The target is YkoM, an uncharacterized HTH-type transcriptional regulator from Bacillus subtilis.

Target sequence: MMRLSFNEEEVERAMNLYRVFARAFKSVSEHSIRDSKEHGFNPTEFAVLELLYTRGPQKLQQIGSRLLLVSGNVTYVIDKLERNGFLVREQDPKDKRSVYAHLTDKGNEYLDKIYPIHALRIARAFSGLSPDEQDQLIVLLKKAGIHSQHLLFR

Starting minibinder sequence: DEEERAREIAIAYGQNEPLADQYMRNVIRRVRNGRKVTKLARKMTLIMAEYLRENAKSEEERELALEVFRLFEEKGLYEILKQ

Structure prediction before any mutation:
Amino acid sequence: MMRLSFNEEEVERAMNLYRVFARAFKSVSEHSIRDSKEHGFNPTEFAVLELLYTRGPQKLQQIGSRLLLVSGNVTYVIDKLERNGFLVREQDPKDKRSVYAHLTDKGNEYLDKIYPIHALRIARAFSGLSPDEQDQLIVLLKKAGIHSQHLLFR
Amino acid sequence: DEEERAREIAIAYGQNEPLADQYMRNVIRRVRNGRKVTKLARKMTLIMAEYLRENAKSEEERELALEVFRLFEEKGLYEILKQ
Repeated sequence: MMRLSFNEEEVERAMNLYRVFARAFKSVSEHSIRDSKEHGFNPTEFAVLELLYTRGPQKLQQIGSRLLLVSGNVTYVIDKLERNGFLVREQDPKDKRSVYAHLTDKGNEYLDKIYPIHALRIARAFSGLSPDEQDQLIVLLKKAGIHSQHLLFR
Repeated sequence: DEEERAREIAIAYGQNEPLADQYMRNVIRRVRNGRKVTKLARKMTLIMAEYLRENAKSEEERELALEVFRLFEEKGLYEILKQ
């Protein structure tokens, strides 16, 4: 019998890691949620604005995949932000299937005010870890996440 | 005081070089493309650049700070913060 299996200790360690990770994520996420609400956005709306602010124009598909959103949710949020004047959609003249979202001047100006506050709040939420510990955690989370994602696409 | 809070935030950004790098590059990109940059964003960027010119740990961030000064002078965007 070929086993791609784990003993009890390995399973218990993995489940403990999962529970600790889920609790830590929820705690840190609460800071983001509260800050976003203070600036008039729900967390998904703010995440879209932040992505466009920090990374520049993005295809709608990239927004969905980078933020782990289902397509219907992406469209709804983008529609709302566009109606409120924070972003615009533009079709690629060379490829009608490619639609990009860009922040407007209003969007950039608003984020100029609120993003620095948001970024510092997140930094404070992680300040229980030294800079070296934060760097190590980033490496480990990336490694675990990439592997986990590959398992979903096998 | 709003101006003093903005100054404190900008200095904190300067002390966190990746945050300052991202903020300054966003402002530089918008200025080069003829896009609007608020007075607040200009002030914060200048404070970050002033801090990094004197305190940057990497040459890359020092050069970015110098690029801010050159670009703002060229485009007439420089605004002296209070001493």

Every structure and binding effect here is a computational prediction, and none has been measured.

## Design 1: L19F/R29S

We change two residues in the binder's helix 2, L19 and R29. The start has no reliable placement on the target, so neither has contacts to report. With L19F/R29S, the binder is predicted to bind as poorly as before. It still finds no clear site, and the start remains the running best.

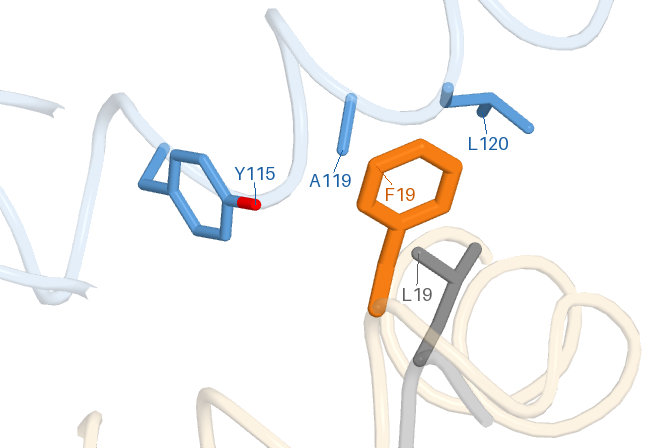
L19F near target Y115, A119 and L120, with the old side chain gray, the new one orange and target residues blue. Throughout, dashed lines are the polar contacts of just the one model drawn; the text goes by what most predictions agree on, which may be fewer bonds.

## Design 2: N26W

This change replaces a small amide in helix 2 with a large aromatic. In the N26W variant, predicted recognition of the target is as poor as in the running best. The added hydrophobic surface seems insufficient to settle the binder.

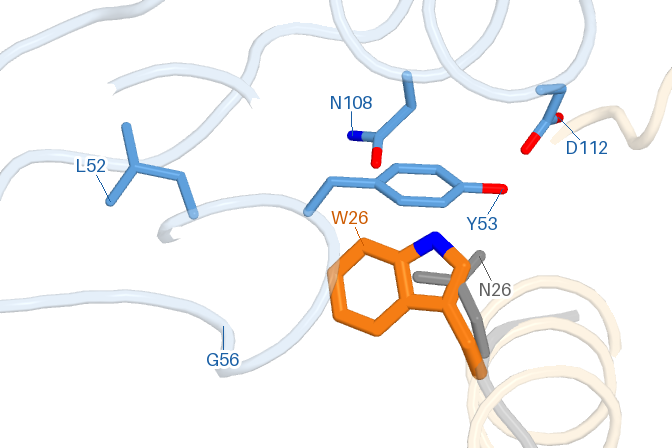
N26W beside target Y53, N108 and D112.

## Design 3: K36H/L40E

Binder loop residue K36 becomes histidine, and L40 in helix 3 becomes glutamate. The computed binding call for K36H/L40E is no change. There is still no dependable interface to interpret, so we keep the start.

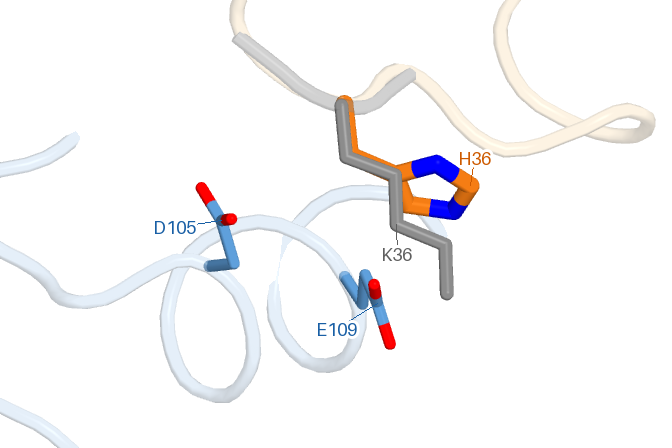
K36H with target D105 and E109.

## Design 4: E79P

Proline replaces a glutamate in the binder's helix 5. Introduce E79P and what you get is a slight improvement in predicted binding, making this the running best. The binder now takes a defined position, but P79 has no consistent contact with the target, so its contacts don't explain the gain.

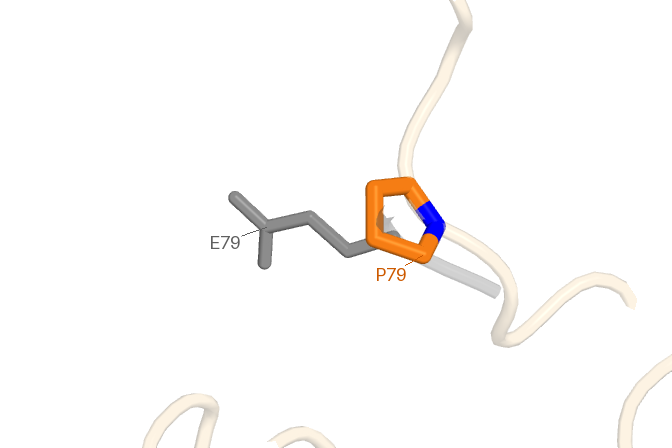
E79P, with no target residue close enough to draw.

## Design 5: R35Q/T38S

In the binder's loop, R35 grazes target L103, T104 and D105, while T38 rests against target E109 and hydrogen-bonds to D112. If we introduce R35Q/T38S, we see roughly steady predicted binding, and keep neither change.

Q35 skims target L103 and N108, and binder I9 gains contact with target L120. S38 retains the hydrogen bond, plausibly because serine preserves threonine's hydroxyl.

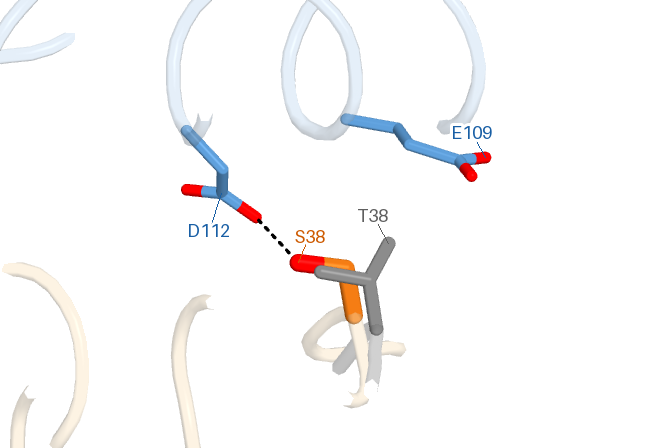
T38S beside target E109 and D112.

## Design 6: L19F/T38K

Binder L19 sits against target A119 and L120, and T38 meets target E109 and D112. The L19F/T38K variant's modelled grip is probably looser than before, and its placement becomes uncertain. Phenylalanine may crowd the hydrophobic patch, or lysine may be a poor substitute for a short hydroxyl side chain.

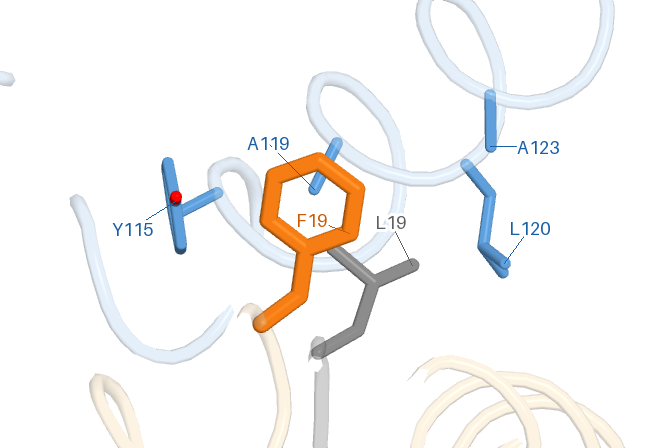
L19F among target Y115, A119, L120 and A123.

## Design 7: Y23R/N26M

Both helix 2 residues hydrogen-bond to the target's backbone: Y23 at D112 while leaning on P116, and N26 at Y53, which it also lies against. With Y23R/N26M, the binder is predicted to bind less readily and no longer docks reliably. Losing the tyrosine's ring and both backbone bonds could explain this, though the changes aren't separated here.

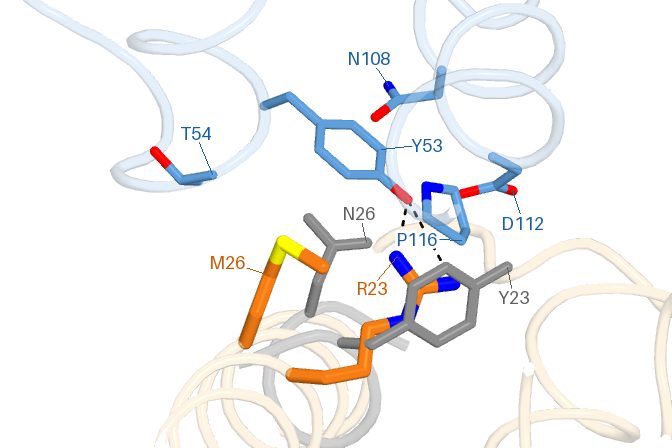
Y23R/N26M with target Y53, D112 and P116.

## Design 8: Q22Y/R30N

Also in helix 2, Q22 touches target T54 and hydrogen-bonds to Y115. Binder R30 lies along target N108 and forms a salt bridge with D112. In the Q22Y/R30N variant, predicted recognition is poorer than in the running best.

No clear binding position survives. Asparagine lacks arginine's charge and reach, and tyrosine may not fit glutamine's space, so either could be responsible.

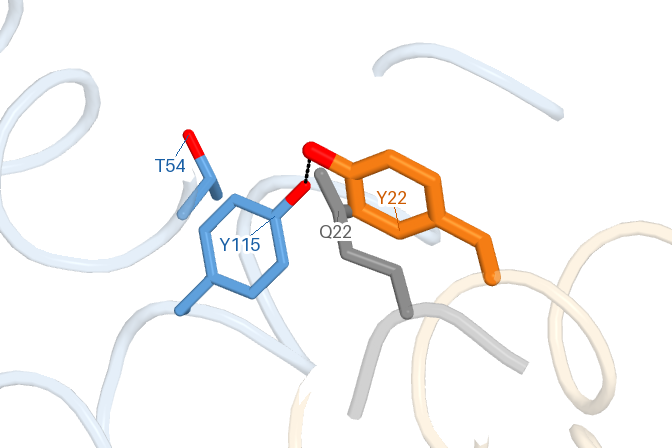
Q22Y next to target T54 and Y115.

## Design 9: T38S/K57E

Binder T38 contacts target E109 and D112, whereas K57, in another loop, has no regular partner. The computed call for T38S/K57E is essentially no change, and the running best stands.

S38 touches and hydrogen-bonds to target D112, and E57 stays out of the interface. Binder L19 picks up target A123, while Q22 and N26 lose their snug fit with target T54 and Y53. These shifts may cancel out.

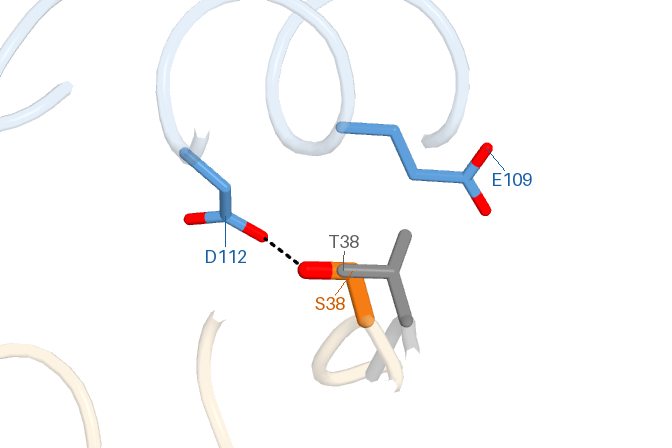
T38S with target E109 and D112.

## Design 10: N26V

Binder N26 nestles against target Y53 and bonds to its backbone. Introduce N26V and what you get is no real shift in predicted binding, so asparagine stays.

Valine gives up the bond but touches target Y53 and T54. Binder R5 and I9 gain contact with target I117 and L120 respectively, and binder R29 bonds to the backbone of target T54, which Q22 leaves. The original bond appears replaceable.

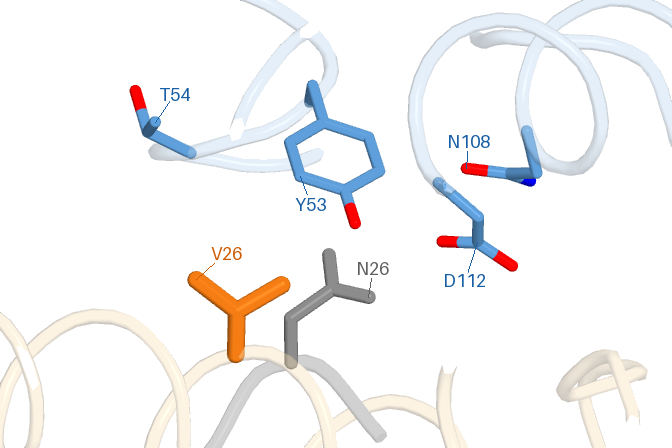
N26V near target Y53 and T54.

## Design 11: A41H

A41, in the binder's helix 3, sits directly against target D112. If we introduce A41H, we see looser predicted binding, with no trustworthy placement. This single change suggests that there is room here for a methyl group but not a ring.

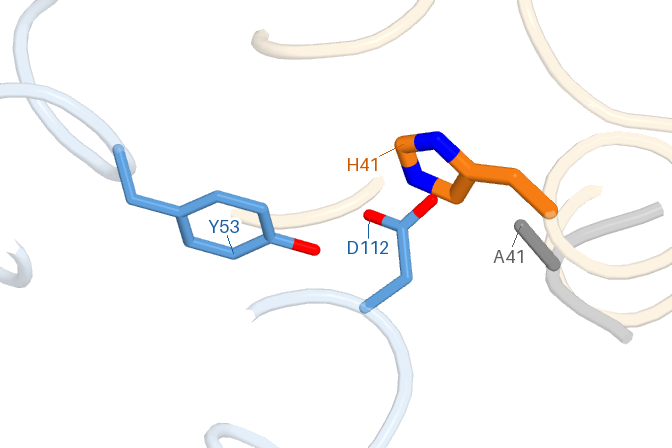
A41H beside target Y53 and D112.

## Design 12: R30T/A41N

Both binder residues meet target D112, R30 through its salt bridge and A41 through close packing. The R30T/A41N variant's modelled grip is looser than before, and the docking becomes unclear. Threonine cannot supply the charge, and asparagine may be too large at position 41, as histidine seems to be.

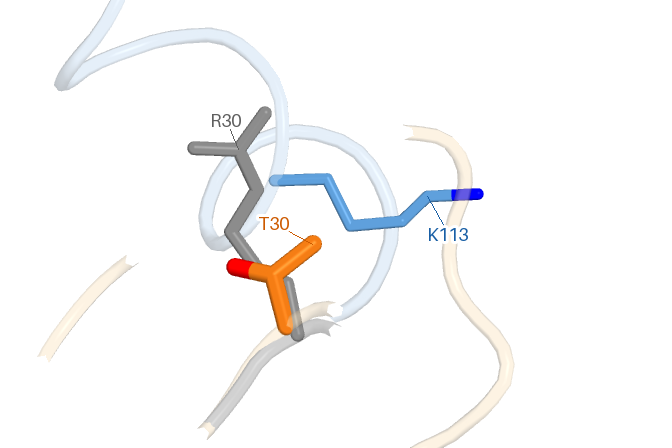
R30T near target K113, with the old binder laid onto the new pose.

## Design 13: Y13R/L40N

Y13, in helix 1, presses on target P116 and hydrogen-bonds to its backbone. Binder L40 lies against target K113. With Y13R/L40N, the binder is expected to bind less readily, and it loses its defined position. Both replacements are more polar, which may deprive the target's proline ring and lysine stem of nonpolar partners.

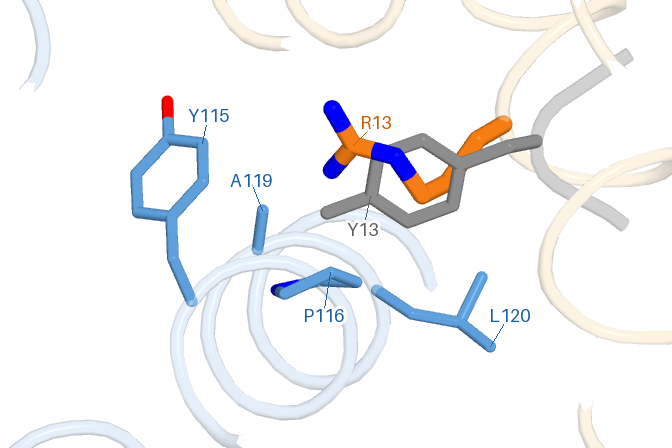
Y13R with target Y115, P116, A119 and L120.

## Design 14: G14P/D21L

Neither G14 in helix 1 nor D21 in helix 2 makes lasting contact with the target. In the G14P/D21L variant, predicted recognition is poorer than in the running best, and no convincing complex forms. Contacts don't explain this, though proline could distort the binder's helix 1.

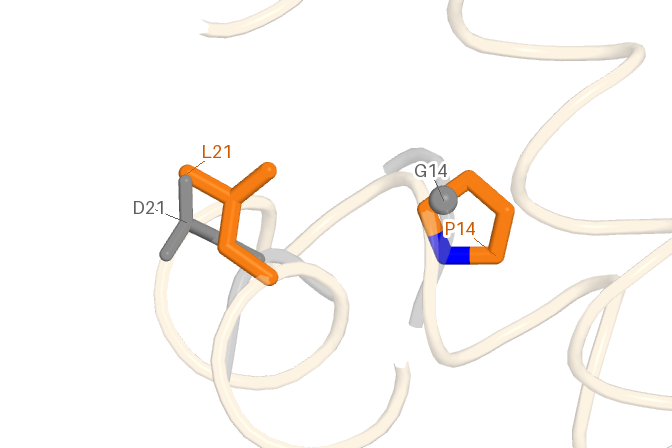
G14P/D21L, with no target residue near enough to show.

## Design 15: Y13V/L40Y

We return to binder Y13, on target P116, and binder L40, on target K113. The computed call for Y13V/L40Y is a large gain, and this becomes the running best.

V13 only brushes target P116 and L120, while Y40 keeps the K113 contact. Binder L19 now reaches target Y115 and binder Y23 settles against target D112, although T38 loses its hydrogen bond. A smaller residue at 13 may let helix 2 seat better, and a ring at 40 may cover more of the lysine. Neither change can take the credit alone.

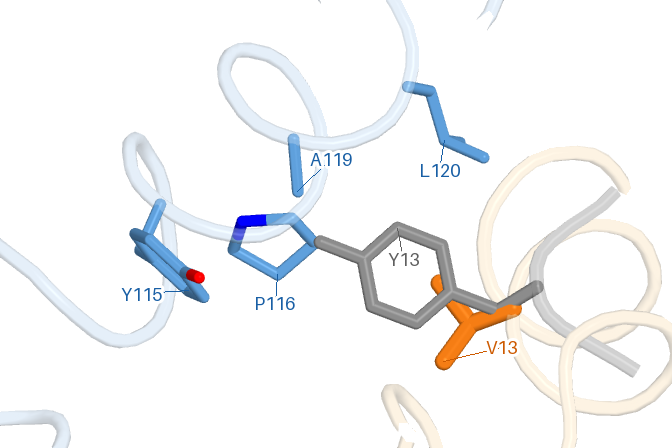
Y13V near target P116 and L120.

## Design 16: T38S/P79E

Binder T38 now rests on target E109, and P79, which reverts to its starting glutamate, has no stable contact. Introduce T38S/P79E and what you get is an improvement in predicted binding, so both carry forward.

S38 still meets target E109, and E79 remains off the interface, so these contacts don't explain the gain. Serine brings no net benefit in its earlier pairings, and proline helps slightly in the start, so the effects may depend on the surrounding sequence.

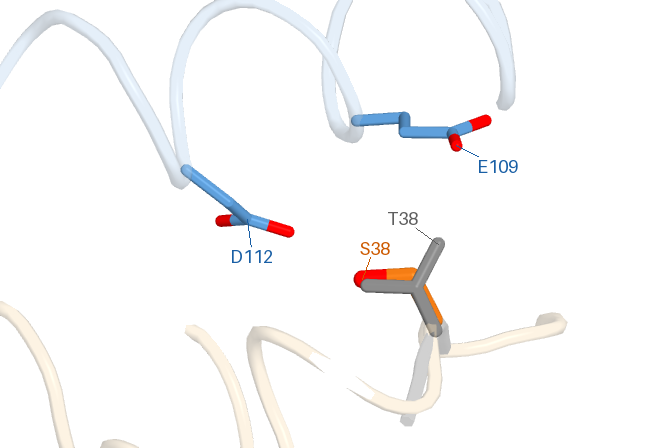
T38S alongside target E109 and D112.

## Design 17: Q22L/N26Y

Binder Q22 touches target T54 and Y115, hydrogen-bonding to the latter, and N26 holds its backbone bond to target Y53. If we introduce Q22L/N26Y, we see far looser predicted binding, with no dependable placement. Leucine cannot make glutamine's hydrogen bond. Since valine is tolerated at 26 in an earlier design, any harm from tyrosine more likely reflects its bulk.

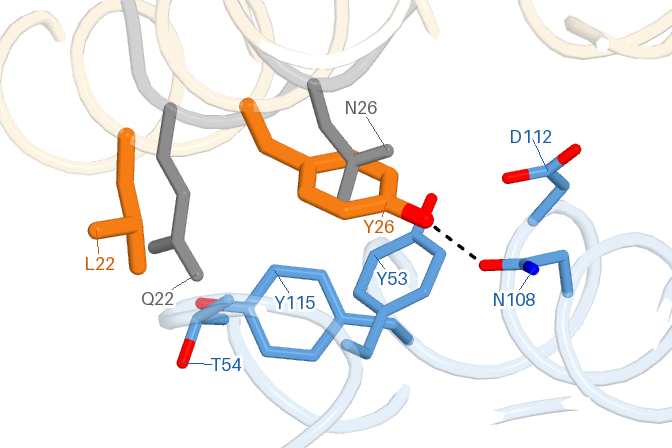
Q22L/N26Y among target Y53, T54 and Y115.

## Design 18: R5M/S38R

R5, in helix 1, just reaches target I117, and binder S38 sits on target E109. The R5M/S38R variant's modelled grip is looser than before.

M5 has no steady partner, but R38 forms a salt bridge with target E109, and binder E2 forms another with target K113. Meanwhile, binder Q22 loses target T54 and N26 loses Y53. The new bridges may be too exposed to water to repay a poorer fit.

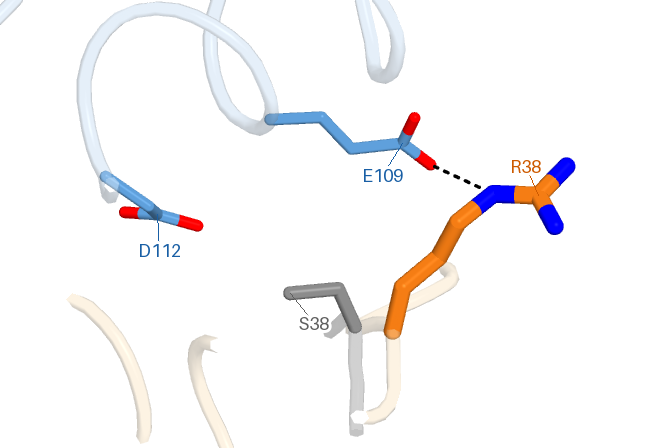
S38R beside target E109 and D112.

## Design 19: R5V

Here binder R5, with its glancing contact on target I117, changes alone. With R5V, the binder is predicted to bind about as before, and the change is not kept.

V5 makes no consistent contact, binder N26 lets go of target Y53, and binder Y40 loses target D112. None of these contacts seems essential.

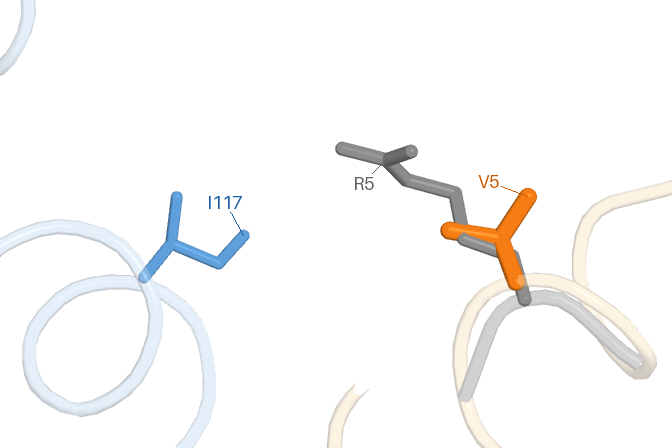
R5V near target I117.

## What this target wants

The best overall is design 16, which differs from the start by Y13V/T38S/L40Y. It is predicted to bind far better than the start, with moderate confidence in the modelled interface.

Final sequence: DEEERAREIAIAVGQNEPLADQYMRNVIRRVRNGRKVSKYARKMTLIMAEYLRENAKSEEERELALEVFRLFEEKGLYEILKQ

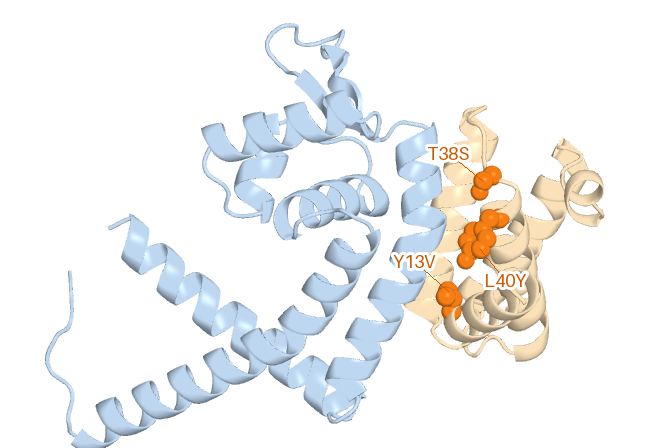
The final complex, with the target pale blue, the binder pale orange and side chains that differ from the start as orange spheres.

The predictions favor a binder that lays helices 2 and 3 against the target's helical surface from D105 to L120, while reaching Y53 and T54. The hydrophobic end suits nonpolar side chains: binder L19 on target Y115, A119 and L120, binder I9 on I117, and binder M44 on P116.

Target D112 is the hub. Around it, the favored binder has a positive charge at 30, a small alanine at 41, and a tyrosine at 23 that bonds to its backbone. A glutamine at 22 supplies a hydrogen bond to target Y115, while position 26 accepts a compact asparagine or valine. In the loop, K36 and S38 rest on target D105 and E109. The largest predicted gain comes from pairing valine at 13 with tyrosine at 40.

The predictions argue most directly against enlarging A41. Paired changes also caution against replacing Q22, Y23 or R30, putting a long positive side chain at 38, making 13 and 40 strongly polar, or adding proline to helix 1. Overall, they favor a close fit over extra salt bridges.